# Fitting a nanobody to a YdhG-like domain

The surface covered by this nanobody combines a helix face with a neighboring loop, mixing hydrophobic side chains with several acidic ones. It belongs to the target, a YdhG-like domain-containing protein from Bacteroidota.

Target sequence: MPAKTDQEPKAKPKKPSDAEQVASYMEQLQHPLKAEIEVVRNIIKNTNPAIKERIKWNAPSYYTSADLLTFNHRLQTKVHLIFHHIAIVQIASDLLEGDYKDRRMMYFTDMADVEAKKEVLEGILSEYVGLVG

Starting nanobody: EVQLVESGGGLVQPGGSLRLSCAASGFVFVAYYMSWVRQAPGKGLEWVATIGNSGKRIDYVDSVQGRFTISRDNAKKSLYLQMNSLRAEDTAVYYCARAINNGRRYRNGFGKRGQGTLVTVSS

The two are predicted to dock like this:
């Protein structure tokens, strides 16, 4: 006499792709400079097709063969990029701040500042990717 | 390939002036601080001056302060050194170089440089 009712376990949800995770993260982001962050994201992605985007360290993060740079959205008054591969110290730029041994920062205050810094950012990213591989 | 080509050197009397130029190619010029360095006969390389990406941050070795002016033209990918009130001790081969660190480390750290241009200051 069969007395047992079996239920199939529910299938696990499929893991979202990196692109889907970034899209979801950006939809939910509450940041005064969200529009500026979106433009900087596009500048980074369009600089070199080898650059990939994912969520890491609770922010959009960019990598090739190694991790390159990540947003820090905790700072609410500026767009904040952290370049955290050691190769960044080989690039001298007045847009790169900090004197750490292995990382540098870049900041943007508003859309006009993003536009003013775009060419230098693209140049830094091109050299940085070239150094890292 | 990274290339830096210096020009404008020559023979000049003390008190005279020269303008050096450096043409850059094969790299993203605006991404770098740029420096002039020099090598006097029988001596090592001496840092002379550095200019930041936008031309706002400028620094000179004490011995040339007030006499030399570094400048850059990012559209032309060119670096310049205007040298006034030249002295015999300014005699050297002058090199254009990429700086490789920010802050004051660029005084000690430079990468690729060109072939140089000879400046001779003599009566």
């Amino acid at each position: 006499m069969p007395a047992k009712t079996d239920q199939e376990p529910k299938a696990k949800p499929k893991k979202p792709s990196d692109a889907e995770q970034v899209a979801s993260y950006m939809e939910q982001l509450q940041h005064p400079l969200k529009a500026e962050i979106e433009v900087v994201r596009n500048i980074i992605k369009n600089t070199n097709p080898a650059i990939k985007e994912r969520i890491k360290w609770n922010a959009p993060s960019y990598y090739t063969s190694a991790d390159l740079l990540t947003f820090n959205h905790r700072l609410q008054t500026k767009v904040h990029l952290i370049f955290h591969h050691i190769a960044i110290v080989q690039i001298a730029s007045d847009l790169l701040e900090g004197d750490y041994k292995d990382r540098r920062m870049m900041y943007f205050t508003d859309m006009a500042d993003v536009e003013a810094k775009k060419e230098v950012l693209e140049g830094i990213l091109s050299e940085y990717v070239g150094l890292v591989g | 390939e990274v290339q830096l080509v210096e020009s404008g050197g020559g023979l000049v009397q003390p008190g005279g002036s020269l303008r050096l130029s450096c043409a850059a190619s094969g790299f993203v010029f605006v991404a770098y601080y740029m420096s002039w360095v020099r090598q006097a006969p029988g001596k090592g390389l001496e840092w002379v001056a550095t200019i930041g990406n936008s031309g706002k941050r400028i620094d000179y070795v004490d011995s040339v302060q007030g006499r030399f002016t570094i400048s850059r033209d990012n559209a032309k990918k060119s670096l310049y050194l205007q040298m006034n009130s030249l002295r015999a001790e300014d005699t050297a081969v002058y090199y254009c170089a990429r700086a490789i660190n920010n802050g004051r480390r660029y005084r000690n750290g430079f990468g690729k440089r060109g072939q140089g241009t000879l400046v001779t200051v003599s009566s």

All structures and binding effects described here are computed, and none is measured. Numbering is sequential along each chain and follows no antibody scheme. Target residues are always identified as such, and all others belong to the nanobody, whose binding loops are CDR1, CDR2 and CDR3.

Each variant is made from the baseline, the best design so far, and compared with it. The first baseline is the starting nanobody, which cannot be placed reliably on the target, so its contacts are unknown.

## Variant 1

What does F27Y + Y32W + N53G do?

Two CDR1 aromatics grow larger, and position 53 in CDR2 loses its side chain. The variant is inferior by the score and is dropped. Its placement is also uncertain, so no contacts explain the decline.

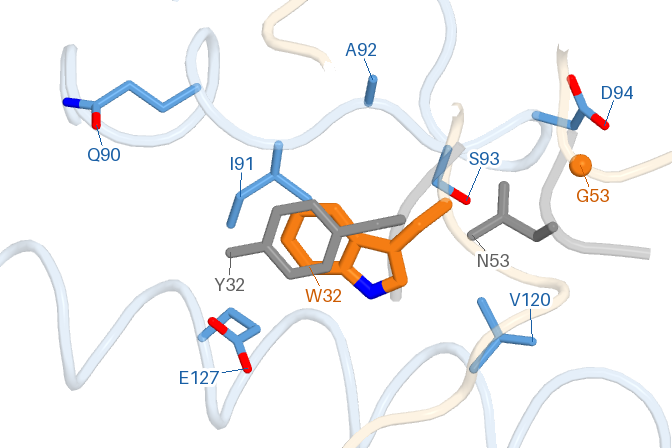
Y32W and N53G with target I91, S93, D94 and E127; in the close-ups, old side chains are gray, new ones orange and target residues blue. The close-ups each come from a single predicted structure, whose polar contacts are dashed; the text follows the consensus of the predictions, so the two can differ.

## Variant 2

How does F27H + N53Y fare?

CDR1 takes a more polar ring, while CDR2 trades a small amide for an aromatic. The pair is predicted to diminish binding, with no dependable pose to show why. The baseline stays.

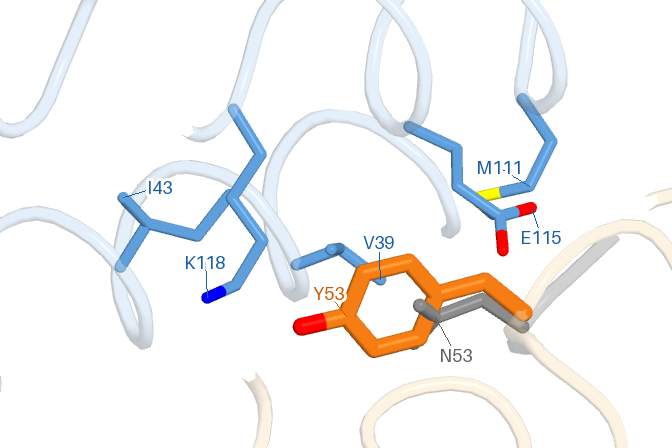
N53Y with target V39, I43, M111 and E115, the old binder overlaid on the new pose.

## Variant 3

What follows from S54R + R105T?

These replacements add a positive charge to CDR2 and remove one from CDR3. The exchange is computed to be unfavorable and is not kept. The binding position remains unresolved.

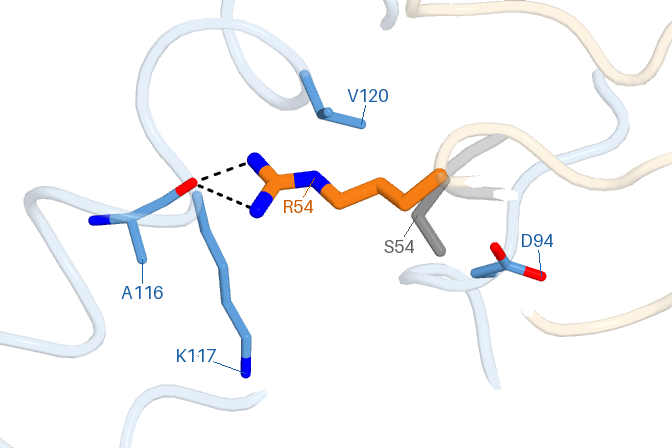
S54R with target D94, A116, K117 and V120.

## Variant 4

What is the effect of Y32W + Y33F + S54L?

Three hydroxyl-bearing side chains in CDR1 and CDR2 become more hydrophobic. The set is predicted to be tolerated, with about no change, and the baseline stands. This added hydrophobic surface does not settle the pose.

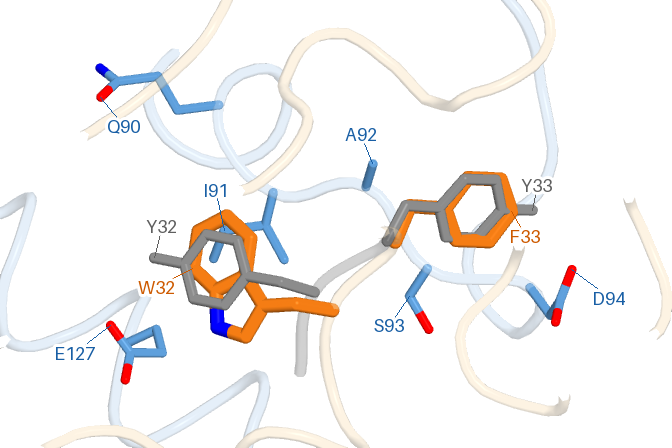
Y33F and Y32W with target I91, A92, S93, D94 and E127.

## Variant 5

How does A31L + N101Q compare?

A small CDR1 alanine becomes a bulky leucine, and a CDR3 amide lengthens by one carbon. The variant is expected to be a weaker binder and is set aside. No trustworthy structure is available to suggest a cause.

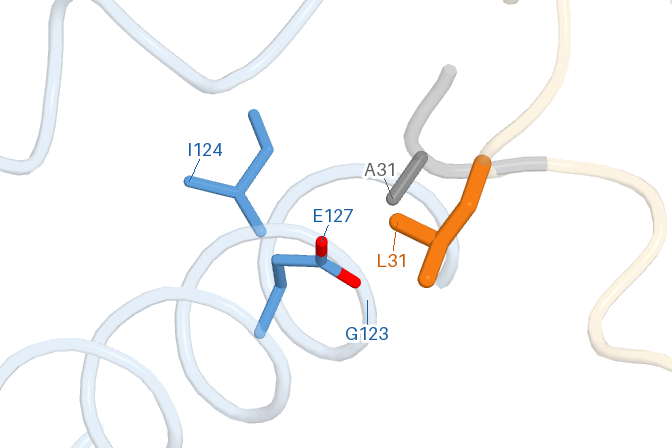
A31L with target G123, I124 and E127.

## Variant 6

What happens with S54G + R105K?

Glycine allows CDR2 more flexibility, while lysine preserves the charge in CDR3. By the score, the result is inferior, and the baseline holds. Its contacts cannot be assigned.

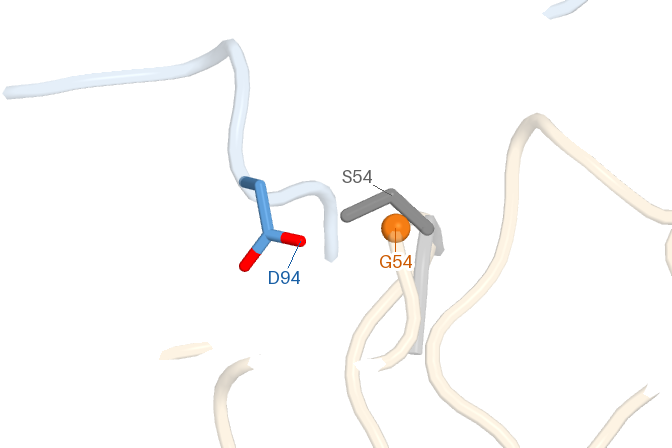
S54G with target D94.

## Variant 7

What comes of V28K + N53T?

A hydrophobic CDR1 residue becomes charged, and position 53 takes a branched polar side chain. The combination is predicted to be damaging and is discarded. Uncertain placement leaves the reason open.

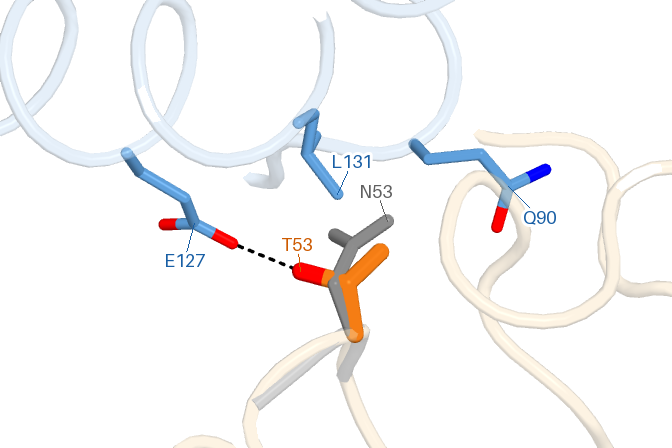
N53T with target Q90, E127 and L131, the old binder overlaid on the new pose.

## Variant 8

How does the design respond to F27W + Y33F + N53F?

All three replacements put large, mostly nonpolar rings in CDR1 or CDR2. Together they are computed to be unfavorable, again without an interpretable pose. The starting nanobody remains the baseline.

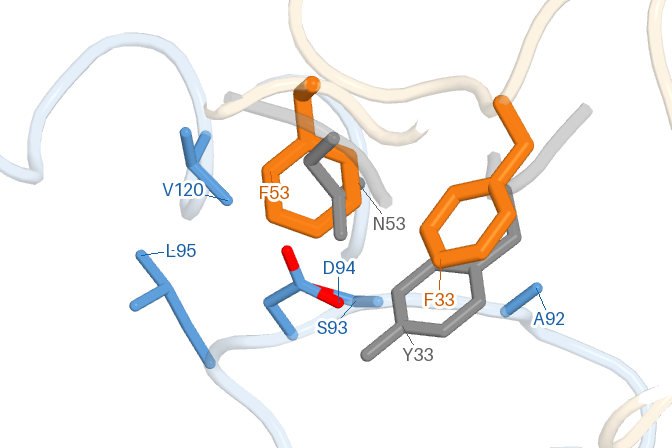
N53F and Y33F with target A92, S93, D94, L95 and V120.

## Variant 9

What does V30N + A31V + Y33M do?

Within CDR1, position 30 turns polar, position 31 grows, and a flexible methionine replaces the ring at 33. The old residues have no known partners. This variant is far superior by the score and becomes the baseline.

The nanobody now has a definable pose. M33 forms a backbone-to-backbone hydrogen bond with target A92 and lies against target S93 and D94. V31 meets target G123 and I124 on the helix, and its backbone hydrogen-bonds to target S93. N30 only grazes target E119 and V120.

Methionine may fit along the target loop more easily than tyrosine or phenylalanine, letting the backbones approach. The replacements arrive together, however, so none can claim the gain alone.

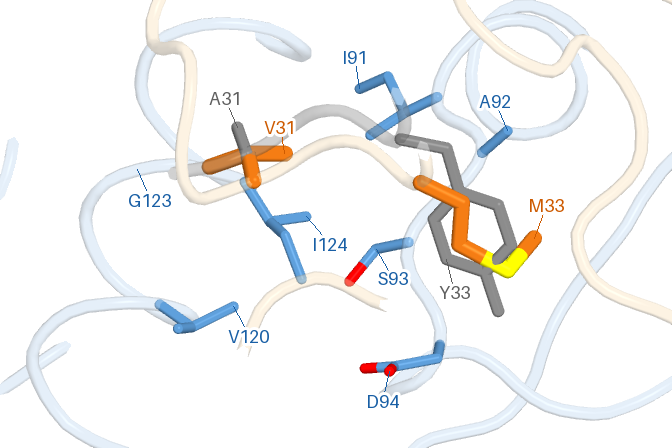
A31V and Y33M with target A92, S93, D94, G123 and I124.

## Variant 10

How does Y32F + R57K + G103A fare?

In the baseline, Y32 rests against target I91 and E127 and hydrogen-bonds to the latter. R57 brushes target D94, and G103 just reaches target G98. The variant is about level by the score, so the baseline is retained.

F32 keeps the ring contacts without the hydrogen bond, K57 remains marginal, and A103 has no lasting contact. This suggests that the ring at 32 matters more than its hydroxyl.

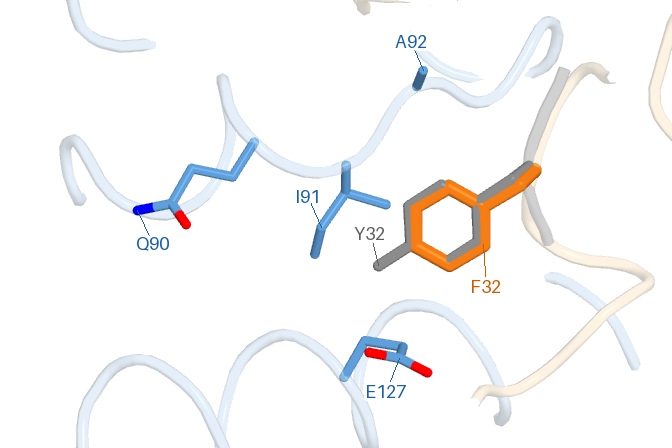
Y32F with target Q90, I91, A92 and E127.

## Variant 11

What is the effect of N30L + V31T + N101T?

N30 lightly touches target E119 and V120, as N101 does target A92 and R104. V31 sits against target G123 and I124, with its backbone bonded to target S93. The replacements are predicted to diminish binding and are not carried forward.

L30 makes fuller contact with target E119 and V120. T31 keeps the helix contacts but loses the backbone bond, and T101 grazes only target A92. A polar hydroxyl beside hydrophobic target I124 may be costly, though the change at 101 could also be responsible.

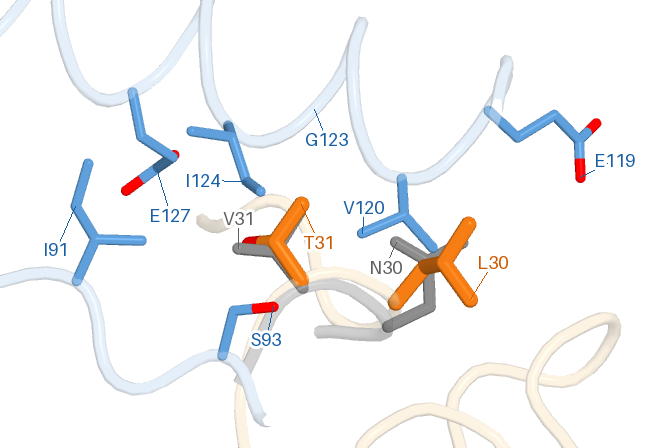
V31T and N30L with target S93, E119, V120, G123 and I124.

## Variant 12

What happens with N30L + V31A?

Again, N30 skims target E119 and V120, while V31 contacts target S93, G123 and I124. This pair is predicted to boost binding, and the variant becomes the baseline.

L30 settles against target E119 and V120. A31 meets target I124 and E127, without the backbone bond to target S93. Elsewhere, V28 gains contact with target S126, N53 reaches target V120, and R98 forms a salt bridge with target E127.

Leucine plausibly covers the helix's nonpolar surface better, while the smaller alanine may let neighboring residues reseat. Variant 11 also has L30 and also lacks the backbone bond, so the different outcomes trace to position 31, position 101 or both.

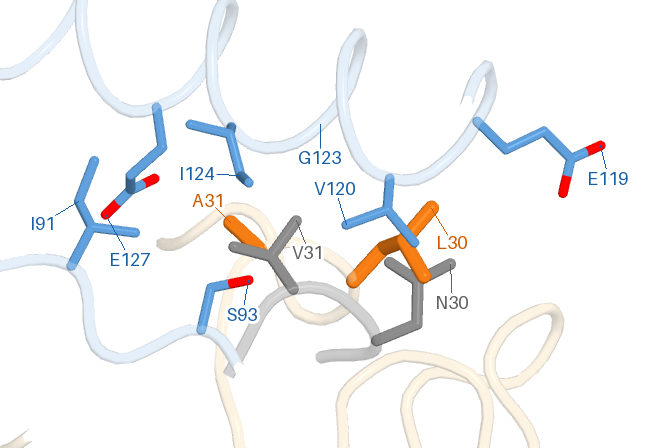
V31A and N30L with target E119, V120, I124 and E127.

## Variant 13

What follows from L30Q + Y32D + N102H?

L30 covers target E119 and V120, and Y32 engages target I91 and E127. N102 leans on target L96 and hydrogen-bonds to its backbone. The variant is expected to be a far weaker binder, and the baseline stays.

The nanobody can no longer be placed reliably. Aspartate at 32 removes the ring and would put a negative charge near target E127, making repulsion a plausible cause. Lost hydrophobic contact at 30 or a disturbed bond at 102 could contribute.

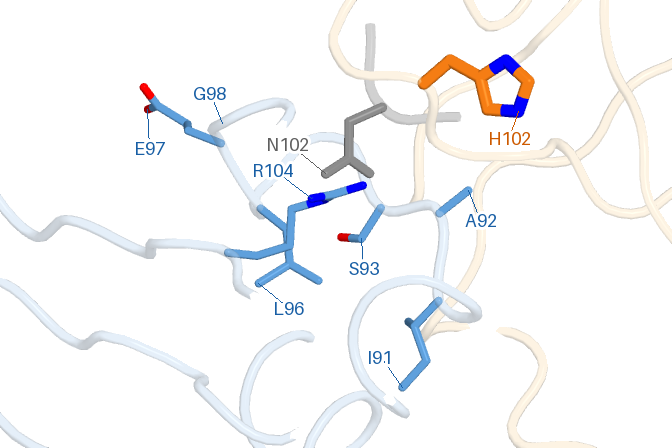
N102H with target L96, E97, G98 and R104, the variant overlaid on the earlier pose.

## Variant 14

How does Y32F + M33H + R57N compare?

Y32 touches target I91 and hydrogen-bonds to target E127, M33 runs along target A92, S93 and D94, and R57 scarcely reaches target D94. The set is computed to be unfavorable and is dropped.

F32 loses its hydrogen bond. H33 keeps the backbone pairing with target A92, and both H33 and N57 hydrogen-bond to target D94. A31 gains a backbone bond to target S93 and contact with target V120, while V28 leaves target S126 and E127 for target E119.

The new polar bonds may not repay the cost of shedding water and shifting CDR1. Since Y32F is tolerated in variant 10, suspicion falls more on the other replacements, although the background differs.

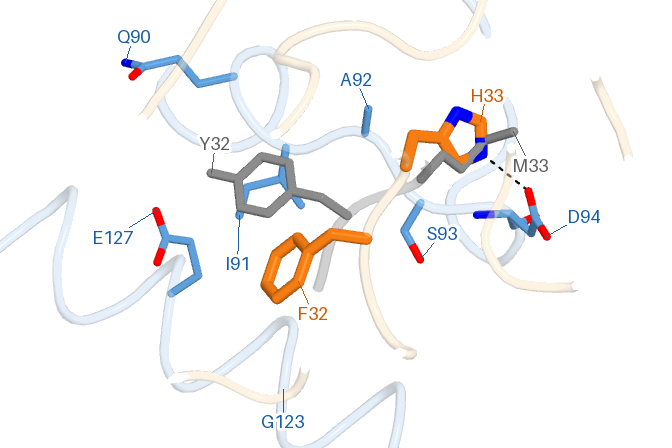
Y32F and M33H with target I91, A92, S93, D94 and E127.

## Variant 15

What comes of V28N + G52D + R57D?

V28 lies across target G123, S126 and E127, with a backbone hydrogen bond to that glutamate. G52 and R57 both sit at the edge of contact with target D94. The combination is predicted to be severely damaging and is not kept.

No reliable pose remains. The new aspartates would likely repel target D94, and asparagine may suit the helix contact less well than valine. These effects cannot be separated.

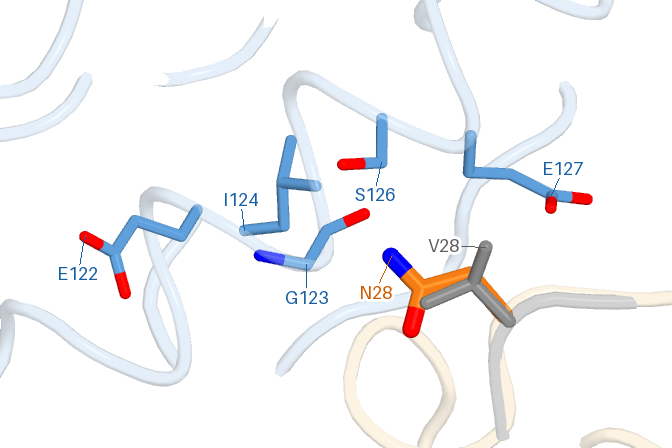
V28N with target G123, S126 and E127, the variant overlaid on the earlier pose.

## The resulting design

Variant 12 is the best overall: EVQLVESGGGLVQPGGSLRLSCAASGFVFLAYMMSWVRQAPGKGLEWVATIGNSGKRIDYVDSVQGRFTISRDNAKKSLYLQMNSLRAEDTAVYYCARAINNGRRYRNGFGKRGQGTLVTVSS

Because position 31 returns to alanine, it differs from the start only by V30L + Y33M. It is far superior to the start by the score, and its interface is predicted with moderate confidence.

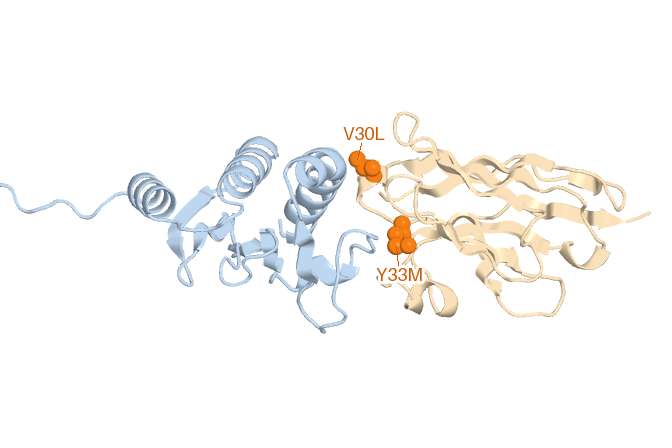
The final complex, with the target pale blue, the nanobody pale orange and the side chains that differ from the start as orange spheres.

## What does this target want from a binder?

The predictions favor a CDR1 that spans the target's helix and loop. Toward the helix, they favor aliphatic side chains at 28 and 30, a small nonpolar one at 31, and an aromatic ring at 32 against target I91 and E127. Along the loop, they favor flexible methionine at 33, with its backbone paired to target A92.

Polar residues support this core in the model. N53 hydrogen-bonds to target S93 and D94, and N102 to the backbone of target L96. R98 and R105 form salt bridges with target E127 and D99, respectively.

The predictions most strongly disfavor variants that put acidic residues at 32, or at 52 and 57, near the target's own carboxylates, while making 28 or 30 polar. Extra hydrogen bonds bring no predicted gain in the variant where V28 shifts along the helix. Since every variant combines replacements, these preferences are inferences, pointing toward a close nonpolar fit bordered by amides and positive charges.